The target is an ArsR family transcriptional regulator from Thermofilum sp.

Target sequence: MNAEEVLARKPWLLPFLYAILQGVEARAGPLSKALGVKRQVAKAALRELAKIGALEGYSLKRELAEWLERQSIAVKGRRALWRKGQTYVLAVARRNRVSIYTLPADLVDKVETLLKSCEEVSAADAASTLGCSPLAASRALQVLIVLGKVKRVGRLYRYA

Starting minibinder: RFAEIRELIAEGTDETLEIAIDYIAFIANGGGGDPYNENGPNADNYTRAELLAAFDSLTDEEKEDLAADLEAL

In silico complex, binder last:
Amino acid sequence: MNAEEVLARKPWLLPFLYAILQGVEARAGPLSKALGVKRQVAKAALRELAKIGALEGYSLKRELAEWLERQSIAVKGRRALWRKGQTYVLAVARRNRVSIYTLPADLVDKVETLLKSCEEVSAADAASTLGCSPLAASRALQVLIVLGKVKRVGRLYRYA
Amino acid sequence: RFAEIRELIAEGTDETLEIAIDYIAFIANGGGGDPYNENGPNADNYTRAELLAAFDSLTDEEKEDLAADLEAL
């Protein structure tokens, strides 16, 4: 199976793939606990992973694990980040779903640059300064948090 | 508890608002396939009054799921 094609079609699998890569057993209970998702979401992910032949026992097949390790990725808790060319794909495990956000890498770069010049910003301040929507700024800040470059302090964000 | 979550939706200005909008859009879409929501709706698609009305229409289980998402921030 072409792993890149599968992730392009089903990026919602990202948090599960990286949890398993990091040692969480590929079982509904452990994945549900690790990601904070309902067991039915974890079961759906496992069904898809089994369908594409991604699993060997409770782990990823070696080839897929090696491919994932080569990807430009970062994981923080229930957030999985994948860089696909000039686009970030942010997948966030929620209680009953995975939320997928696609955003340009240059937006993330602009927000990072802003934070290097300002001690603290809110998402609204970043949005106003950069001329983007508050939600776009918030998503870029979340990407930077996953990358370890930004820390959230209350409603403000600081360059780490 | 639900009153506190309702207040967070009313006052939210960042990730709280995004989570609420994303969840309400997911519920409105009804699912039917994979459990995911892609490029969640723009905040411009919803007023605060619409979000609060939608929250009030959720079942208790749906409210608990949204509360869990917001508490995980």

Every structure and every verdict on binding here comes from computation, not measurement.

The starting design is our template, the best design so far, and the first variant changes it by F26L and E61L. Binder F26, on helix 2, rests against target R97, while E61, on helix 4, forms a salt bridge with target K38. The predicted consequence is greatly weakened binding. No reliable pose emerges, and the effects of the smaller side chain and the lost charge cannot be separated.

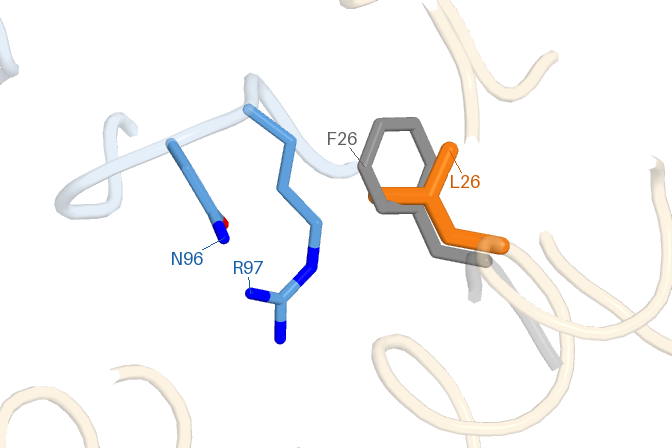
F26L beside target N96 and R97, with the old side chain gray, the new one orange and target residues blue. Throughout, dashed lines are the polar contacts of just the one model drawn; the text follows the consensus of the predictions, so the two can differ.

D69Y replaces a helix 4 aspartate that touches target R94, hydrogen-bonds to the R95 backbone and pairs with R97. This variant is predicted to lose much of its affinity. Its placement on the target is uncertain, but a bulky neutral ring is probably a poor substitute for a carboxylate among arginines.

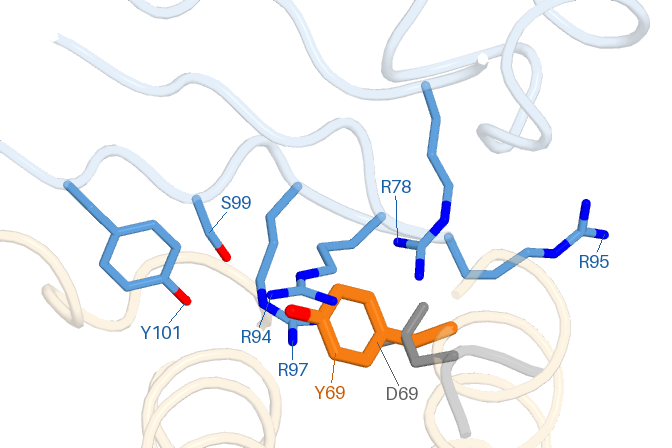
D69Y overlaid on the template's pose, near target R94, R95 and R97.

P35M alters a loop proline that nestles against target W12, V41 and A44 and makes a backbone hydrogen bond with V98. The thing to know is that it leaves the modelled interaction about the same. Methionine keeps all but the W12 contact, so the proline ring seems dispensable. With no clear gain, the template retains P35.

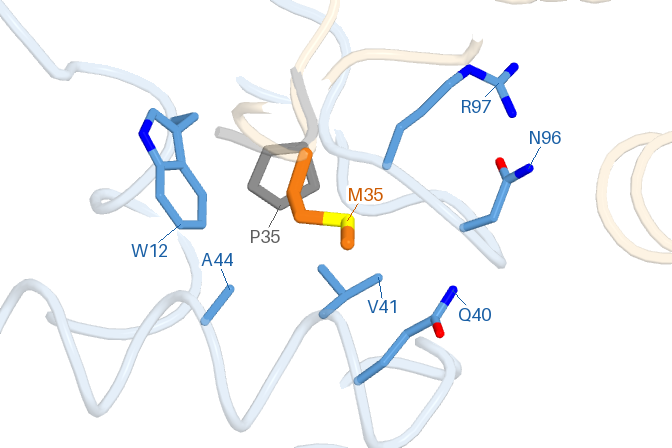
P35M among target W12, V41 and A44.

F26E and D69Q together change the ring lying on target R97 and the aspartate paired with that same arginine. The result is far weaker computed binding, with no dependable pose. Either change could be responsible, though an added acid at binder position 26 evidently does not make up for what is removed.

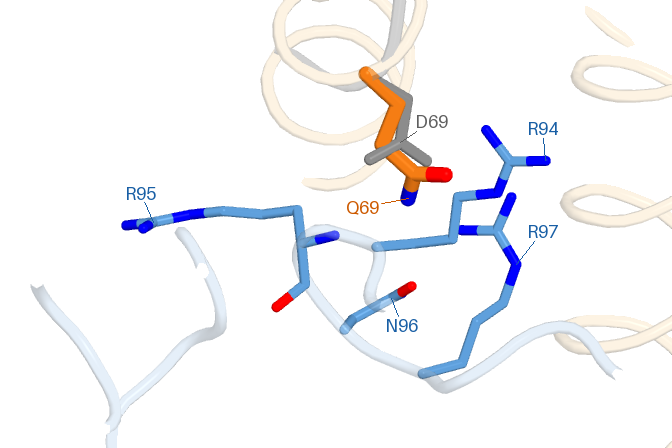
D69Q superimposed on the template's pose, beside target R94, R95, N96 and R97.

D69S puts a small hydroxyl in place of the carboxylate lodged among target R94, R95 and R97. The variant loses heavily in predicted affinity and cannot be placed with any assurance. Since serine fares as badly as tyrosine, the missing charge is a likelier explanation than crowding.

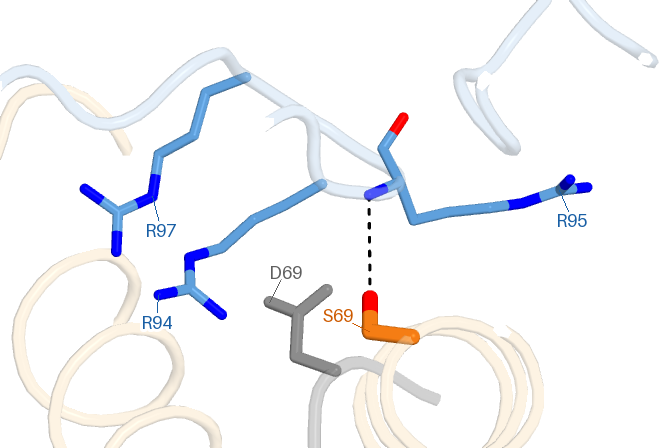
D69S with target R94, R95 and R97.

T13D and I19V change a loop threonine that hydrogen-bonds to target R155 and a helix 2 isoleucine that leans on target R94. What matters about this pair is that it strengthens the predicted interaction. Binder D13 forms a salt bridge with target R152, V19 only grazes R94 and R97, and binder N39 now meets target Y101. The new charge pair is a plausible cause, although neither change is tested alone. Both enter the template.

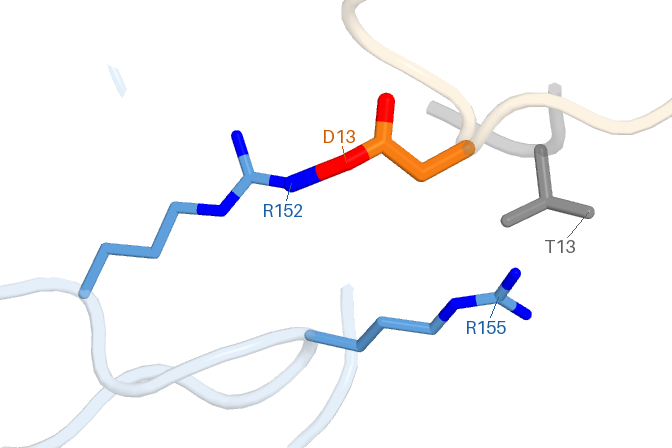
T13D next to target R152 and R155.

P35R brings a long, charged side chain to the proline's site against target W12, V41 and A44. The modelled consequence is weakened binding. Arginine keeps V41 and the backbone bond to V98 but gives up W12 and A44, while binder D34 lets go of target K10 and W12. As methionine is tolerated, this patch probably prefers a nonpolar partner.

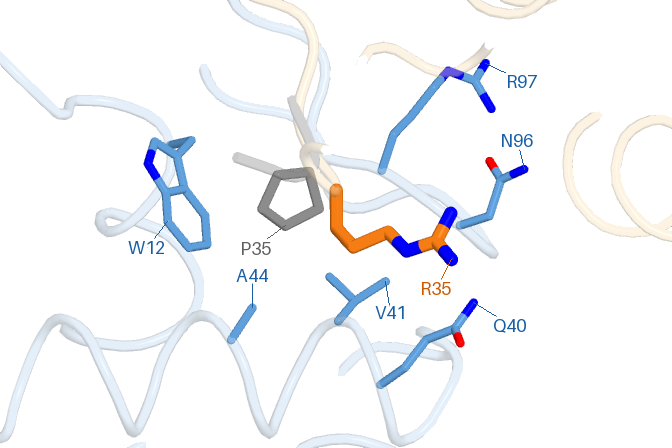
P35R among target W12, V41 and A44.

D69P swaps the aspartate that engages target R94, R95 and R97 for proline. This variant suffers a large loss of computed affinity, and no trustworthy pose is found. Proline may distort helix 4, but the simpler inference is that every replacement tried here lacks the carboxylate.

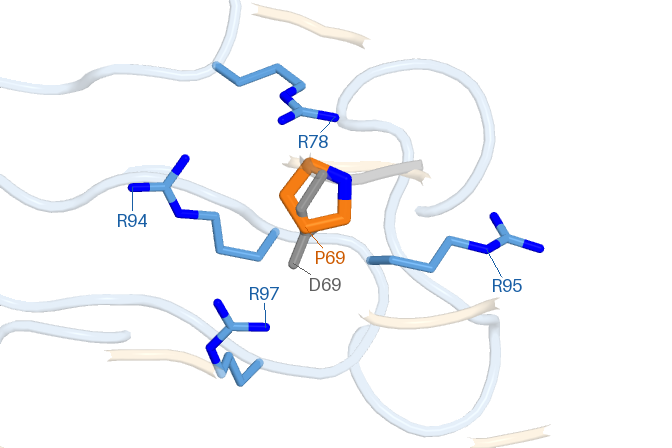
D69P laid over the template's pose, near target R78, R94, R95 and R97.

D22G and E38G remove two binder side chains. D22, on helix 2, pairs with target R97 and hydrogen-bonds to S99, while E38, on the binder's strand, lies against target I100. The point to note is that the predicted interaction is much weaker. The glycines merely brush R97 and I100, and binder D34 loses its bridge to target K10. Lost contacts and a floppier backbone could both contribute, at either position.

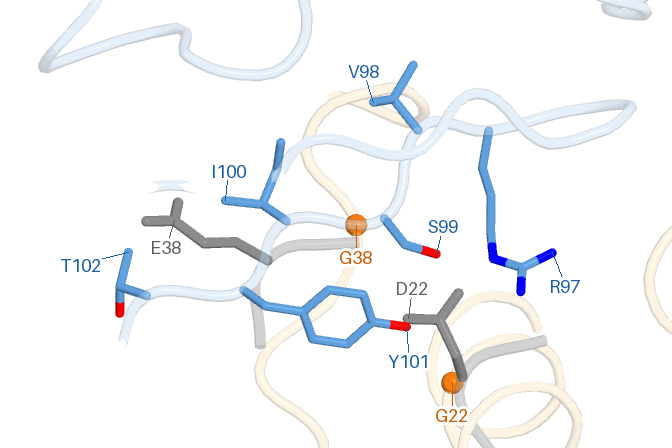
D22G and E38G along target R97 to T102.

D65R reverses the charge of a helix 4 residue that bridges to target K38 and touches R95. The consequence is sharply weakened binding in the prediction. There is no convincing pose to inspect, but repulsion from those basic neighbours is a reasonable guess.

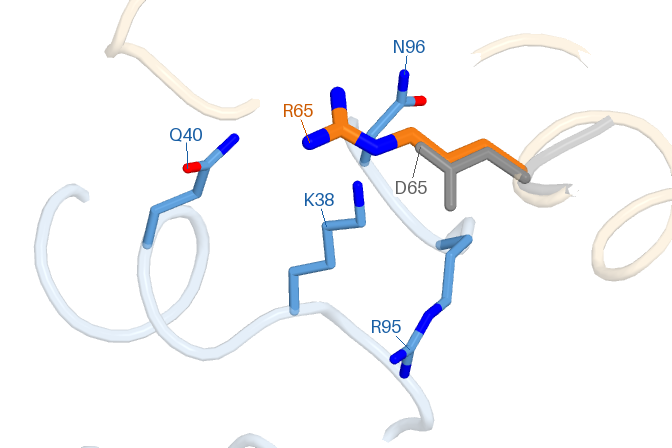
D65R overlaid on the template's pose, with target K38, Q40, R95 and N96.

D65Q offers a neutral amide to the same partners, target K38 and R95. The variant loses a great deal of modelled affinity. Glutamine hydrogen-bonds to target N96, but K38 loses its salt bridges to both this position and binder E61. Taken with D65R, this suggests that the site needs a negative charge and that polarity alone is insufficient.

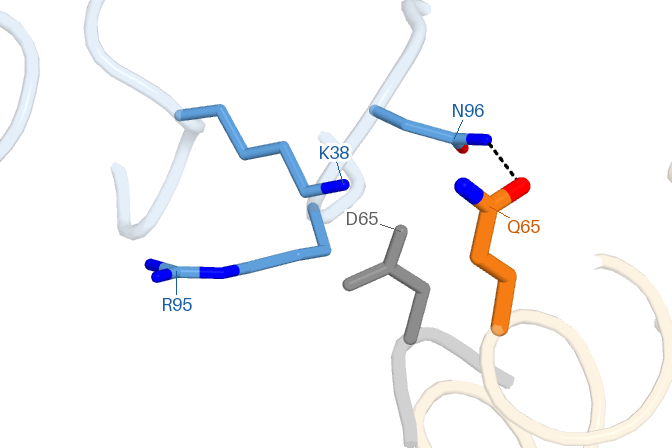
D65Q beside target K38, R95 and N96.

I21V and D34P come together. Binder I21, on helix 2, skims target L135, while loop residue D34 pairs with target K10, rests on and hydrogen-bonds to W12, and sits near the like-charged E48. The upshot is a weaker predicted interaction. Neither new residue holds a consistent contact, and binder N39 leaves target Y101. Position 34 has more to lose, making it the likelier cause, though it is not isolated.

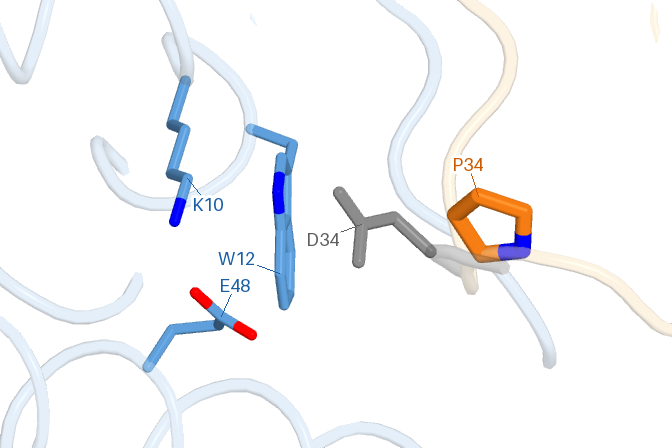
D34P with target K10, W12 and E48.

V19L and E61M change the valine at the fringe of target R94 and R97 and the glutamate paired with target K38. The computed consequence is greatly weakened binding. Leucine settles against R94, but methionine finds no lasting partner and binder D65 slips off target R95. Both variants that neutralize E61 fare badly, which hints that its salt bridge matters, although each carries another change.

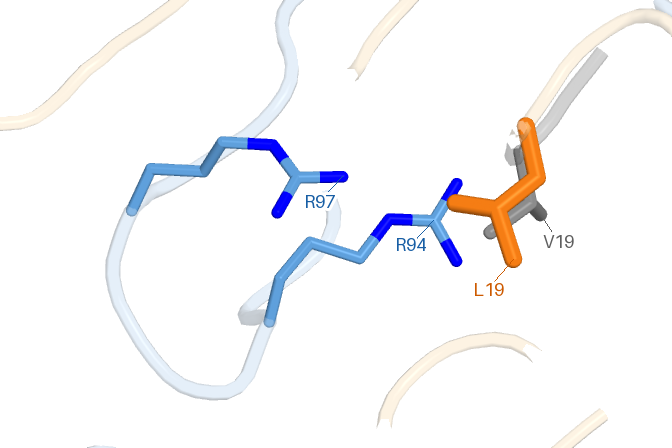
V19L near target R94 and R97.

E18D shortens a helix 2 glutamate that lies across target Y101, L135 and R139 and forms a salt bridge with the arginine. This variant gains predicted affinity, and D18 joins the template. Aspartate keeps L135 and the salt bridge while giving up Y101. The contacts alone do not explain the gain; perhaps the shorter chain makes the same charge pair with less flexibility to surrender.

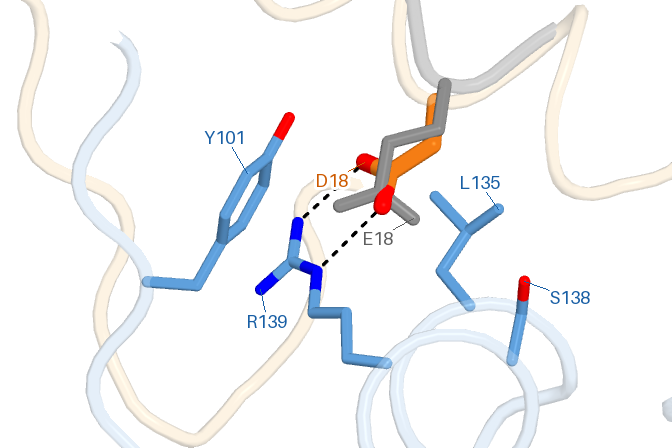
E18D among target Y101, L135, S138 and R139.

F26W and G40P alter the ring resting on target N96 and R97 and a loop glycine whose backbone hydrogen-bonds to target R139. The thing to know about this pair is that it weakens the modelled interaction. Tryptophan keeps the same partners, proline trades the R139 bond for contact with Y101, and binder D34 detaches from target K10 and W12. This variant alone cannot apportion the loss.

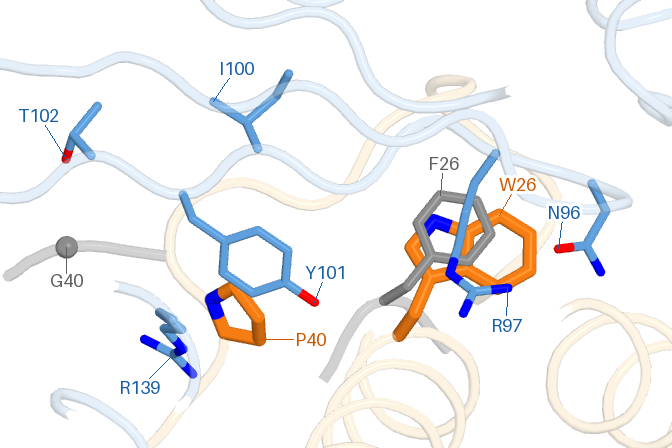
F26W and G40P with target N96, R97, Y101 and R139.

I21A and D34M replace the isoleucine at the edge of target L135 and the aspartate that holds target K10 and W12. The predicted result is far weaker binding. Neither replacement stays in touch with the target, and the binder's strand loosens, with E38 leaving target I100 and N39 losing its backbone bond there. Disturbance of the preceding loop may spread into the strand, or alanine may undermine the binder's own packing.

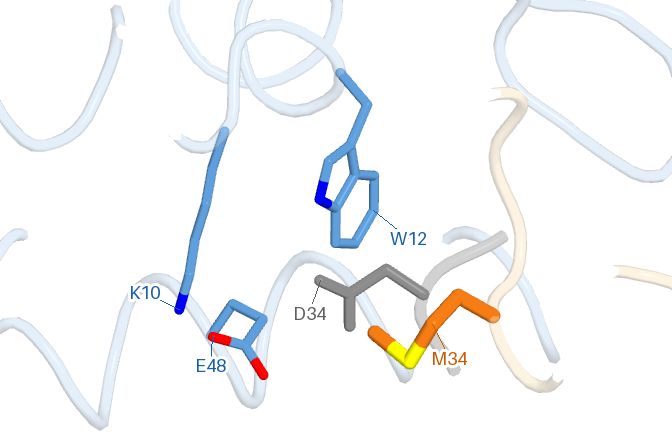
D34M beside target K10, W12 and E48.

F26W on its own enlarges the ring that sits against target N96 and R97. The variant loses computed affinity. Those contacts persist and binder D65 gains a hydrogen bond to N96, but binder D34 again loses its polar links to target K10 and W12. The larger ring may shift how the binder sits, and it could account for the earlier loss alongside G40P.

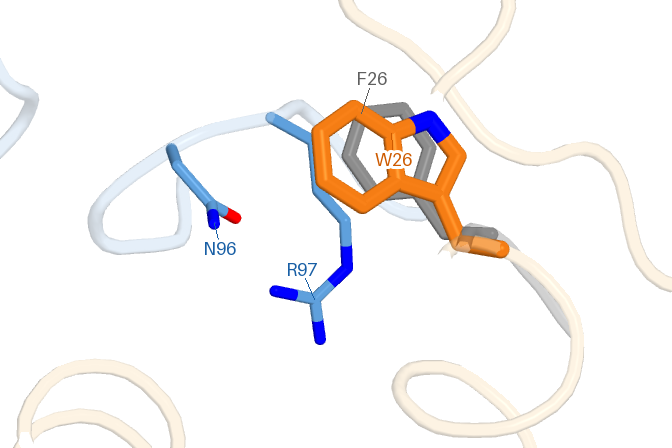
F26W against target N96 and R97.

D18E and F26W combine lengthening the aspartate at target L135 and R139 with enlarging the ring at target N96 and R97. What stands out is a much weaker predicted interaction. Glutamate keeps the R139 bridge and reaches Y101 and Q142 but leaves L135, while tryptophan behaves as before. The drop exceeds that of F26W alone, supporting a preference for aspartate at binder position 18.

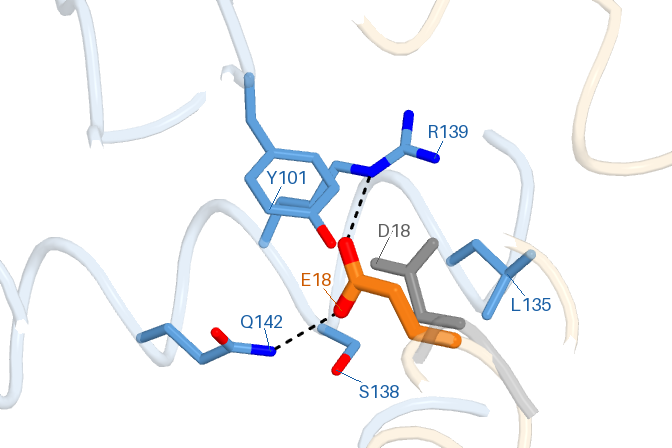
D18E among target Y101, L135, R139 and Q142.

The best design overall carries T13D, E18D and I19V. It has a confidently modelled interface and is predicted to bind far better than the starting design.

Final sequence: RFAEIRELIAEGDDETLDVAIDYIAFIANGGGGDPYNENGPNADNYTRAELLAAFDSLTDEEKEDLAADLEAL

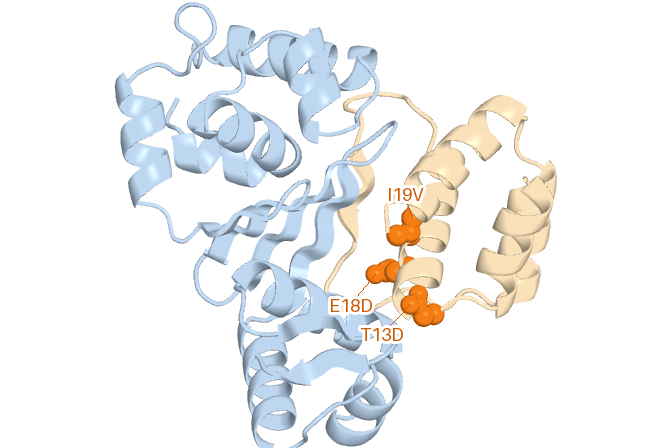
The whole final complex, with the target pale blue, the binder pale orange and the side chains that differ from the start as orange spheres.

Against this target, the predictions favor a binder that meets basic side chains with well-placed acids. The clearest cases are on helix 4, where D69 faces target R94, R95 and R97, and D65 faces target K38, probably helped by E61. On helix 2, the short D18 is preferred to glutamate at target R139. Binder D22 at target R97, D13 at R152 and D34 at K10 fit the same pattern, though their evidence comes only from paired changes.

Alongside these charges, the modelled binder pairs its strand backbone, through N37 and N39, with target V98, I100 and T102. The predictions favor a nonpolar residue, proline or methionine, at binder position 35 against target V41 and A44, and phenylalanine over tryptophan at position 26 against target R97. They disfavor neutralizing or reversing the helix 4 acids, placing arginine at position 35, and combinations that loosen the strand or pull the preceding loop away from target K10 and W12.